# An Antibody Fv Against a GYD Domain-Containing Protein

The target was a GYD domain-containing protein from the Terrabacteria group; the sequence shown may be one domain of it.

Target sequence: MLFVTMLTIDPARNEETFEAIRQLQPPSGISVVAKYGLFGGRDAVVVYEATDAAGAMAFLTGTLCKLTGVVDTETFAAIALQ

Starting design, an antibody Fv with residues numbered sequentially along each chain, VH and VL: VH: QVQLQESGPGLVKPSETLSLTCTVSGGEFEMPKRLFGWIRQPPGKGLEWIGSISPSGSTNYNPSLKSRVTISVDTSKNQFSLKMNSMTAADTAVYYCARGHRYEDESEPGRRLLFFRYWGQGTLVTVSS VL: QSALTQPPSVSGAPGQRVAISCTGSSANIGAGNYVHWYQQLPRTAPKLLIYGNSKRASGVPDRFSGSQSGTSASLVITGLQPEDEADYFCQSYDNNSDSVVFGTGTKVTVL

Structure prediction before any mutation:
């Protein structure tokens, strides 16, 4: 299953948080497809595949939300448009 | 997309209890840093924060209202609620529910980043006999 | 209790620059707590405009900018448009009262 998580980042921790995202080590069952820094109302995006929604929630709460400087998240289930 | 909707009576008699519910649709209700708030605005006046609740039930209230306010959450229904006792004409206002988050930088205590990104459309509550 | 102080009103002609001050204390803005700004169009809910002192929310034009210094913050609107006529509220957190605090509000009038 494909997921997109939007991140809001503390302005004072922007570079530290981007480095943590660059070095992200996904757990078993998660495959990170892409990672981007954004301009505008969100600060970063992580696109990933998970075996199921429970695995995606565990990655979100156990990894992404715990990154230093991550203030808030918003996650969407997604489909690829090819 | 995230939507918030207030529901409850628009008219309350003096001395009675106001009861409002906010239903949150879309997005992640139970995220650890999520915060749900009640804010009111008397006609022609400014915004007053009433209080906030986390998905785990941890509450924080405006000290001037704390003695008569209770905020609760029902995560199984994606709802949070406001009860305010002893209503008076001064409590006539538009009542908003809102969703935000709570963040503190652990290395710089006292620096807080807390805002409400999503707001309901508001419900007018009139206190009248 | 603690409110952040804003001027009651400011005005400008279309295309002009207006600035809205938000004055707090050492317990809120001066403690390093961030300032956020909300736009409220007539008969609508507040809408997040600026967060984290200076970051624009989604869809907010770059003619809106925010800043913070000491115990105060400022919202600047350049190239003022008729649709910018609204009430504007700053918001921070007060460490002494452990509370969310809003500014007193500023009505922006476009002449």
């Amino acid at each position: 299953m494909l997921f997109v998580t939007m991140l809001t980042i503390d302005p004072a921790r922007n570079e530290e948080t981007f480095e943590a995202i660059r070095q992200l080590q996904p757990p078993s069952g998660i495959s990170v497809v892409a990672k981007y820094g954004l301009f505008g109302g969100r600060d970063a995006v992580v696109v990933y595949e998970a075996t199921d929604a429970a695995g995606a929630m565990a990655f979100l709460t156990g990894t992404l939300c715990k990154l230093t400087g991550v203030v808030d998240t918003e996650t969407f289930a997604a489909i690829a448009l090819q | 997309q995230v939507q918030l909707q207030e529901s409850g009576p628009g008219l309350v008699k003096p001395s009675e209890t106001l009861s409002l519910t906010c239903t949150v649709s879309g997005g992640e209700f139970e995220m650890p840093k999520r915060l749900f708030g009640w804010i009111r605005q008397p006609p022609g006046k400014g915004l007053e924060w009433i209080g906030s609740i986390s998905p785990s039930g941890s509450t924080n209230y405006n000290p001037s209202l704390k003695s008569r306010v209770t905020i609760s959450v029902d995560t199984s229904k994606n709802q949070f609620s406001l009860k305010m006792n002893s209503m008076t004409a001064a409590d006539t206002a538009v009542y908003y529910c809102a969703r935000g988050h709570r963040y503190e930088d652990e290395s710089e205590p006292g620096r807080r980043l807390l805002f409400f990104r999503y707001w309901g459309q508001g419900t007018l509550v009139t206190v009248s006999s | 209790q603690s409110a952040l102080t804003q001027p009651p009103s400011v005005s400008g002609a279309p295309g002009q620059r207006v600035a809205i001050s938000c004055t707090g204390s050492s317990a809120n803005i001066g403690a390093g707590n961030y300032v956020h700004w909300y736009q409220q169009l007539p008969r609508t809910a507040p809408k997040l405009l600026i967060y984290g002192n200076s970051k624009r929310a989604s869809g907010v034009p770059d003619r809106f900018s925010g800043s913070q210094s000491g115990t105060s913050a400022s919202l600047v609107i350049t190239g003022l448009q008729p649709e910018d006529e609204a009430d504007y509220f700053c918001q921070s957190y007060d460490n002494n009262s452990d509370s969310v605090v809003f500014g007193t509000g500023t009505k922006v009038t476009v002449l």

Every structure here, and every rise, fall or lack of change in binding, is a computational estimate, not a measurement.

## Phenylalanine in Place of VH Arg34

The first substitution put phenylalanine in place of Arg34 in CDR-H1 of VH. Taken on its own, it appeared in the predictions to disfavor binding, and by a large margin. Arg34 had formed a salt bridge with target Asp72 and a hydrogen bond to the backbone of target Thr73. The model could not place the variant with confidence, so its new contacts are unknown. A likely reason is that phenylalanine has no charge with which to answer Asp72. The working design kept Arg34.

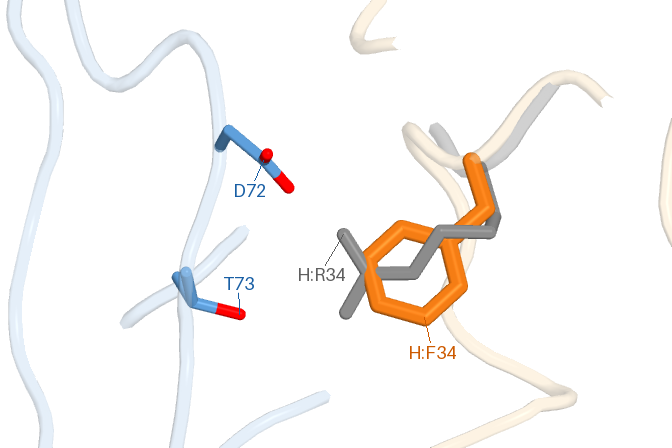
Phenylalanine in place of VH Arg34, laid onto the earlier design's pose, with target Asp72 and Thr73; the old side chain is gray, the new one orange and the target's residues blue. These views use one predicted model apiece and draw its polar contacts as dashes; the discussion ignores those that don't recur across predictions.

## Glutamine in Place of VH Arg34

The next design placed glutamine in place of the same VH Arg34. Modelled in complex with the target, it was seemingly a far weaker binder. Glutamine is polar and can form hydrogen bonds, but it is neutral, so the salt bridge with target Asp72 was no longer possible. Polarity without charge was probably not enough here, although the model again settled on no reliable placement that would show what replaced the lost contacts. Arg34 stayed.

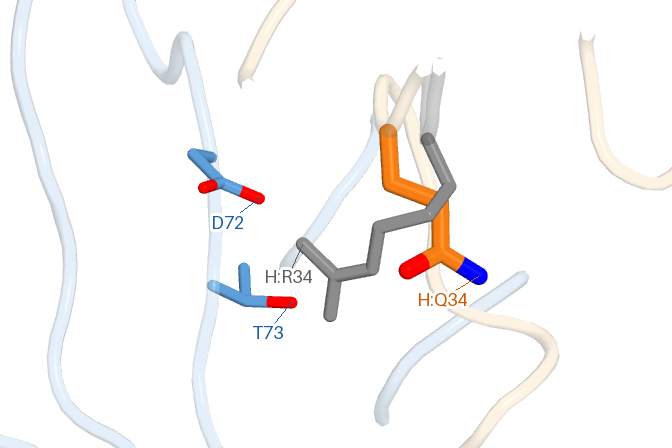
Glutamine in place of VH Arg34, laid onto the earlier design's pose, with target Asp72 and Thr73.

## Isoleucine in Place of VH Arg34

A third substitution at this position introduced isoleucine in place of VH Arg34. Predicted engagement of the target by this variant waned sharply. Isoleucine is neutral and nonpolar, so it could offer neither the salt bridge to target Asp72 nor the side-chain hydrogen bond to the backbone of Thr73. That loss probably mattered, but with no trustworthy pose the contacts cannot confirm it. The working design went forward unchanged.

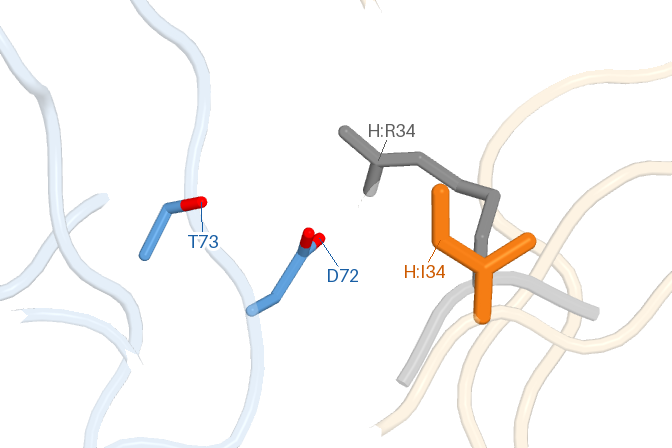
Isoleucine in place of VH Arg34, with target Asp72 and Thr73.

## Arginine in Place of VL Lys55

Attention moved to the light chain, with arginine in place of Lys55 in CDR-L2 of VL. Taken on its own, this substitution appeared to favor binding, a plain predicted gain. Lys55 had packed on target Pro11 and formed a salt bridge with target Asp43. Arg55 kept both contacts, packed on Asp43 as well, and added hydrogen bonds to target Asn14 and to the backbone of Ile9. Elsewhere, VH Arg117 gained a hydrogen bond to the backbone of target Gly41. Arginine keeps lysine's positive charge but has more hydrogen-bonding capacity, which may explain the gain. Arg55 was carried forward into the working design.

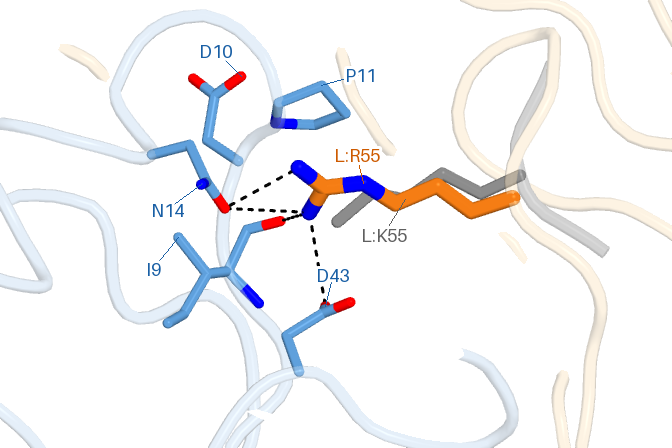
Arginine in place of VL Lys55, with target Ile9, Asp10, Pro11, Asn14 and Asp43.

## Histidine in Place of VH Phe115, with Lysine in Place of VL Arg55

This design paired histidine in place of Phe115, in CDR-H3 of VH, with a return to lysine in place of VL Arg55. Modelled in complex with the target, the double variant was seemingly a far weaker binder. Phe115 had made only slight contact with target Thr8, whereas Arg55 held the network around Ile9, Pro11, Asn14 and Asp43. The previous comparison already favored arginine over lysine at position 55, so the reversion probably contributed. How much the histidine added cannot be separated, and no confident placement was available to help. Both substitutions were dropped.

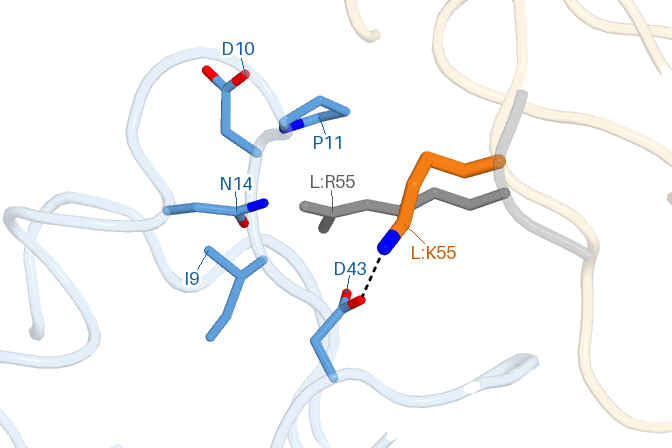
Lysine in place of VL Arg55, from the double variant, with target Ile9, Asp10, Pro11, Asn14 and Asp43.

## Histidine in Place of VL Tyr51

Histidine was placed in place of Tyr51, a VL framework residue that touched the target. Predicted engagement of the target by this variant waned sharply. Tyr51 had packed on target Thr8 and hydrogen-bonded to Asp43; His51 made only marginal contact with Thr8 and Gly41. Neighboring contacts went too: VL Arg55 lost its hydrogen bond to the backbone of Ile9 and its packing on Asp43, and VL Arg56 lost a backbone-to-backbone hydrogen bond with Gly41. The smaller histidine probably filled the tyrosine's place poorly. Tyr51 was retained.

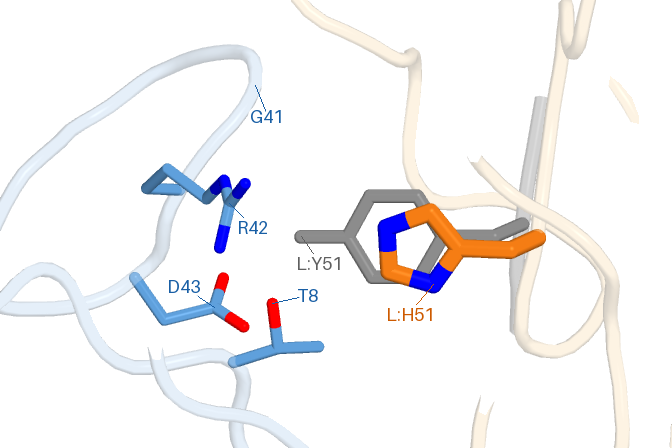
Histidine in place of VL Tyr51, with target Thr8, Gly41, Arg42 and Asp43.

## Arginine in Place of VH Tyr103

In CDR-H3 of VH, arginine was introduced in place of Tyr103. Taken on its own, the substitution appeared to disfavor binding, with a large predicted loss. Tyr103 had hydrogen-bonded to target Asp10 and packed on Asp10, Gly69, Val70 and Val71. Arginine might have been expected to suit Asp10, but it lacks the aromatic ring that rested against this largely nonpolar stretch, which may be why it failed. The variant had no dependable pose to test that idea. Tyr103 remained.

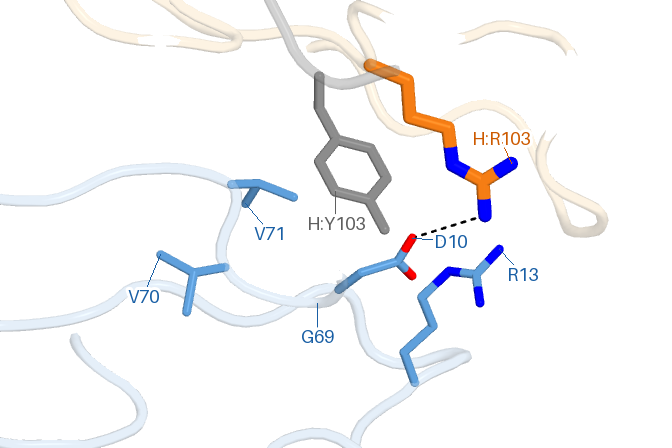
Arginine in place of VH Tyr103, with target Asp10, Arg13, Gly69, Val70 and Val71.

## Glutamine in Place of VL Arg55

Position 55 of VL was revisited with glutamine in place of Arg55. Modelled in complex with the target, the variant was seemingly a weaker binder, a plain loss but not among the largest. Gln55 still packed on target Pro11. Gone were the salt bridge and packing with Asp43, the hydrogen bond to Asn14 and the one to the backbone of Ile9. Loss of the positive charge facing Asp43 is the simplest explanation. The working design kept Arg55.

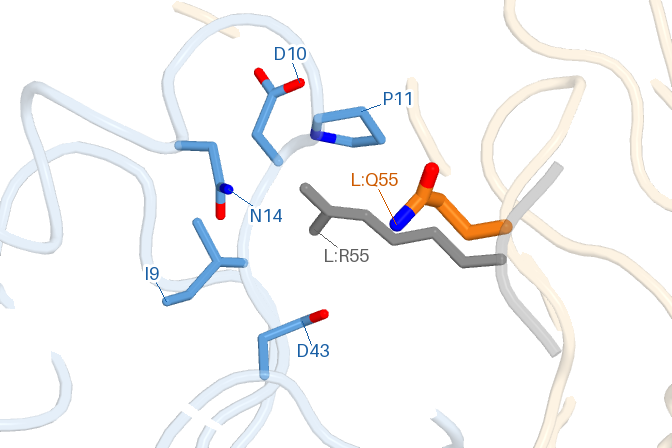
Glutamine in place of VL Arg55, with target Ile9, Asp10, Pro11, Asn14 and Asp43.

## Serine in Place of VL Tyr34

Serine was then tried in place of Tyr34 in CDR-L1 of VL. Predicted engagement of the target by this variant waned sharply. Tyr34 had packed on target Pro11 and hydrogen-bonded to Asp10 and to the backbone of Ala12, while Ser34 held no lasting contact with the target. Serine is probably too small to reach what tyrosine had reached. Three other contacts also disappeared: VH Arg99 with Glu74, VH Arg117 with the backbone of Gly41, and VL Arg55 with the backbone of Ile9. Tyr34 stayed in place.

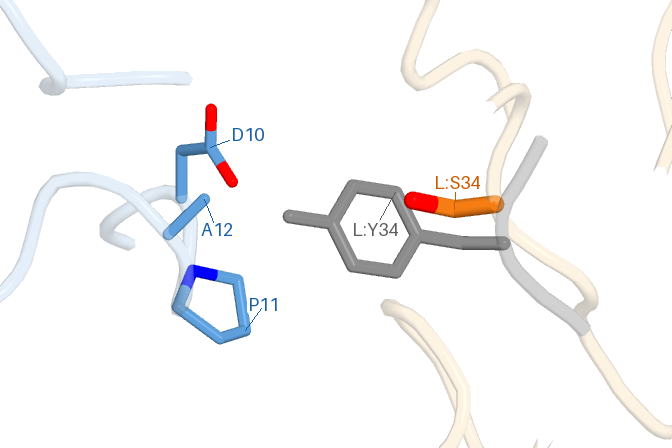
Serine in place of VL Tyr34, with target Asp10, Pro11 and Ala12.

## Leucine in Place of VH Glu28, with Lysine in Place of VL Arg55

Here leucine in place of Glu28, in CDR-H1 of VH, was combined with lysine in place of VL Arg55. Taken together, the substitutions appeared to disfavor binding, with a large predicted loss. Glu28 had packed on target Leu60 and hydrogen-bonded to Thr75, side chain and backbone, but it also lay close to the like-charged Glu74. Returning to lysine gave up the arginine favored earlier, so this result does not show whether Leu28 was harmful. The model offered no confident placement for either residue. Neither change was kept.

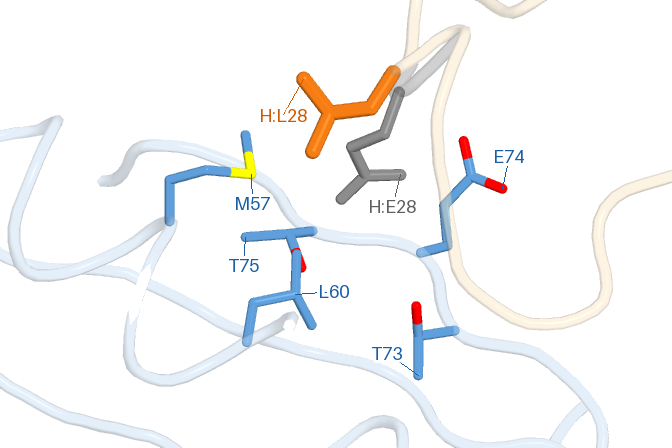
Leucine in place of VH Glu28, from the double variant, laid onto the earlier design's pose, with target Met57, Leu60, Thr73, Glu74 and Thr75.

## Leucine in Place of VH Glu28, with Glutamate in Place of VH Ser107

Leucine in place of VH Glu28 returned, now joined by glutamate in place of Ser107 in CDR-H3 of VH. Modelled in complex with the target, the pair was seemingly a stronger binder, by a plain margin. Leu28 gave up the hydrogen bonds to Thr75 and packed on target Met57 instead. Glu107 replaced a hydrogen bond to target Arg13 with a salt bridge, and VH Pro32 newly packed on Cys65. Both changes match their surroundings, nonpolar against nonpolar and negative against positive, but their shares of the gain cannot be told apart. Both entered the working design.

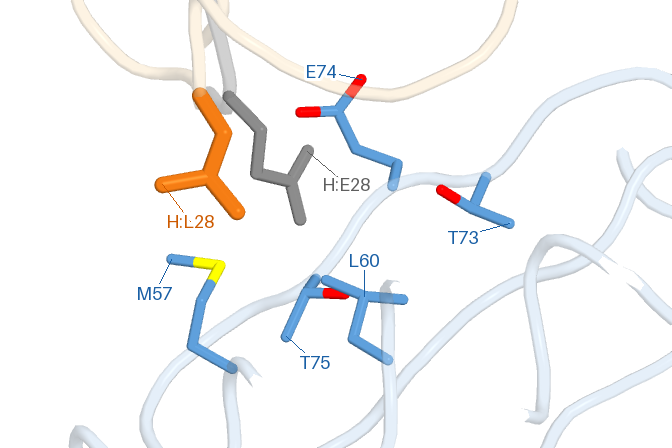
Leucine in place of VH Glu28, from the double variant, with target Met57, Leu60, Thr73, Glu74 and Thr75.

## Aspartate in Place of VH His101, with Histidine in Place of VH Tyr103

Two CDR-H3 residues of VH changed at once: aspartate in place of His101 and histidine in place of Tyr103. Predicted engagement of the target by this variant waned sharply. His101 had packed on target Val71 and Asp72, and Tyr103 on the stretch from Gly69 to Val71 and on Asp10, to which it also hydrogen-bonded. Aspartate would bring a negative charge towards Asp72, a plausible source of repulsion. The share of each substitution is unresolved, and no reliable pose emerged. Both original residues stayed.

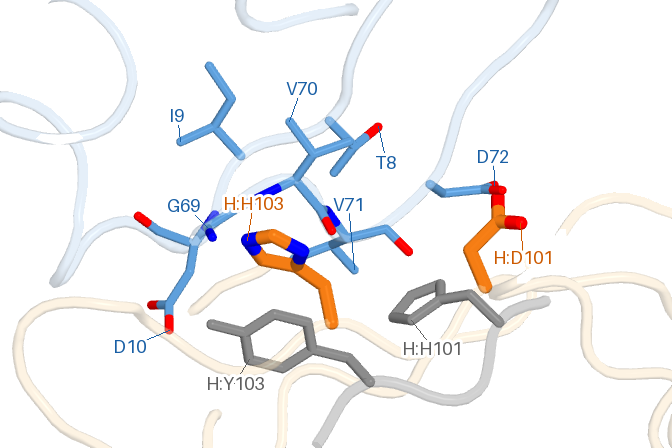
Aspartate in place of VH His101 and histidine in place of VH Tyr103, laid onto the earlier design's pose, with target Thr8, Ile9, Asp10, Gly69, Val70, Val71 and Asp72.

## Methionine in Place of VL Tyr51

Methionine took its turn in place of VL Tyr51. Taken on its own, it appeared to disfavor binding, again with a large predicted loss. Tyr51 had packed on and hydrogen-bonded to target Asp43; Met51 packed on Thr8 instead. VH Phe115 moved its packing from Thr8 to Val71, and VH Arg117 exchanged its hydrogen bond to the Gly41 backbone for a salt bridge with Asp72, while VH Tyr103 lost its packing on Val70. Nonpolar methionine could not replace the hydrogen bond to Asp43, and the new contacts evidently did not make up for the losses in the prediction. Tyr51 was kept.

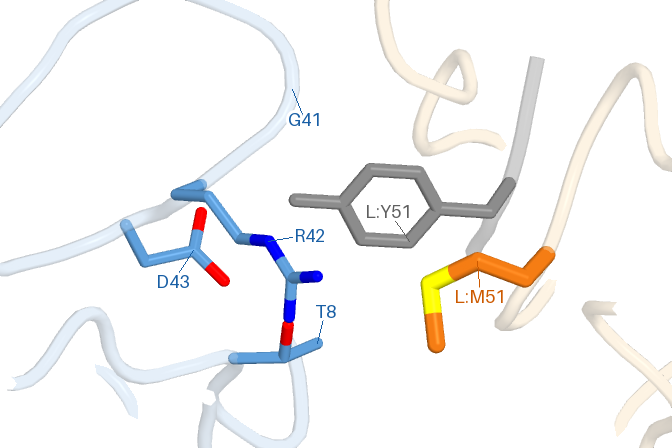
Methionine in place of VL Tyr51, with target Thr8, Gly41, Arg42 and Asp43.

## Aspartate in Place of VH Pro32

In CDR-H1 of VH, aspartate was placed in place of Pro32. Modelled in complex with the target, the variant was seemingly a far weaker binder. Pro32 had packed on target Cys65; Asp32 made only slight contact with Met57, and the whole pose shifted. VH Leu28 left Met57 for Phe3, Thr75 and Phe76, and VH Met31 lost its packing on Leu60 and Thr61. A charged side chain probably suits this mostly nonpolar patch badly. The working design kept Pro32.

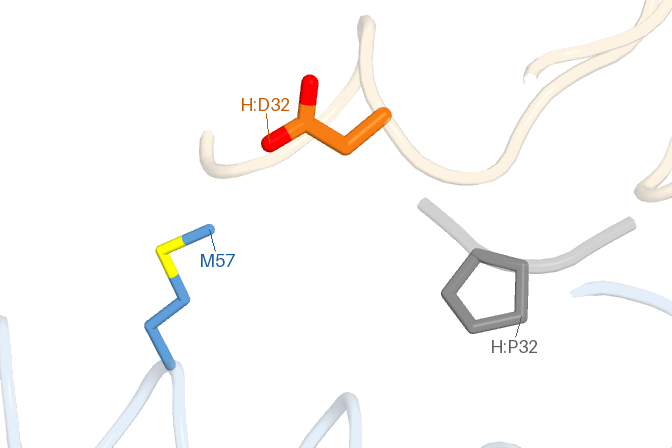
Aspartate in place of VH Pro32, with the old binder laid onto the new pose, and target Met57.

## Arginine in Place of VH Leu28, with Arginine in Place of VL Tyr34

This design put arginine in place of VH Leu28 and arginine in place of VL Tyr34. Predicted engagement of the target by the double variant waned sharply. Leu28 had packed on target Met57, and Tyr34 had touched Asp10, Pro11 and Ala12. Since serine at VL position 34 had also fared badly, loss of the tyrosine may well have contributed, but the effect of Arg28 remains unknown. No confident pose was found. Neither substitution was adopted.

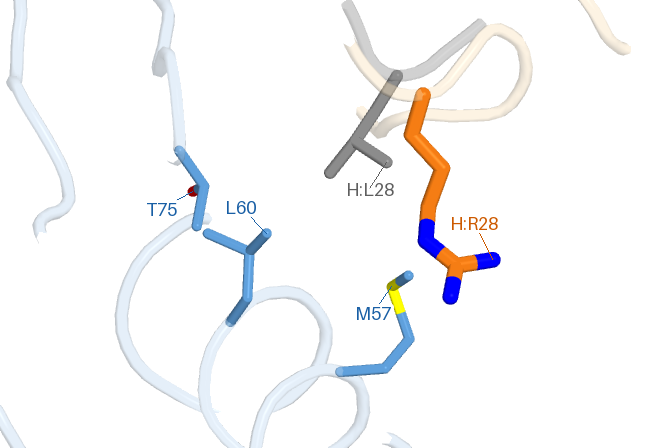
Arginine in place of VH Leu28, from the double variant, laid onto the earlier design's pose, with target Met57, Leu60 and Thr75.

## The Final Design

The best design overall carried three substitutions: leucine in place of VH Glu28, glutamate in place of VH Ser107 and arginine in place of VL Lys55. It was predicted to bind far better than the start, though confidence in its modelled interface was only moderate.

Final design, VH and VL: VH: QVQLQESGPGLVKPSETLSLTCTVSGGLFEMPKRLFGWIRQPPGKGLEWIGSISPSGSTNYNPSLKSRVTISVDTSKNQFSLKMNSMTAADTAVYYCARGHRYEDEEEPGRRLLFFRYWGQGTLVTVSS VL: QSALTQPPSVSGAPGQRVAISCTGSSANIGAGNYVHWYQQLPRTAPKLLIYGNSRRASGVPDRFSGSQSGTSASLVITGLQPEDEADYFCQSYDNNSDSVVFGTGTKVTVL

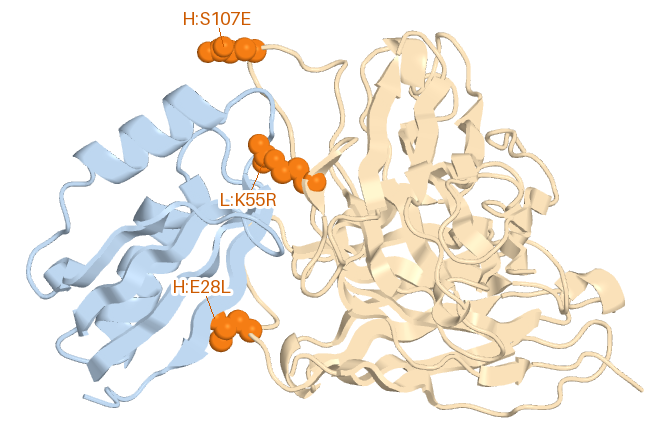
The whole final complex, with the target pale blue, the binder pale orange and the side chains that differ from the start shown as orange spheres.

## What This Target Wants from a Binder

The predictions favored positive charge opposite the target's acidic residues. At VH position 34, facing Asp72, arginine outperformed phenylalanine, glutamine and isoleucine by a wide margin. At VL position 55, near Asp43, arginine was preferred to both lysine and glutamine, so charge helped and arginine's additional hydrogen bonds probably helped further.

Tyrosine was favored at three positions. At VL position 51, histidine and methionine both failed to keep the contact with Asp43. At VL position 34, serine alone did badly, as did arginine in a pair. At VH position 103, arginine alone did badly, as did histidine in a pair. These sites appear to need an aromatic side chain that can also form hydrogen bonds.

Around target Met57, Leu60 and Cys65, the predictions favored nonpolar contacts. Proline was far better than aspartate at VH position 32. Leucine at VH position 28 is promising but less certain, because it succeeded only together with Glu107, whose negative charge suits target Arg13. The roles of VH His101 and Phe115 also remain open, since each was changed only alongside another residue.

The predictions advise against removing the charge opposite Asp72 or Asp43, shrinking the tyrosines, or placing a negative charge in the nonpolar patch. They also caution against judging a design by its new contacts alone: methionine at VL position 51 came with a new salt bridge elsewhere, yet was still predicted to bind far worse.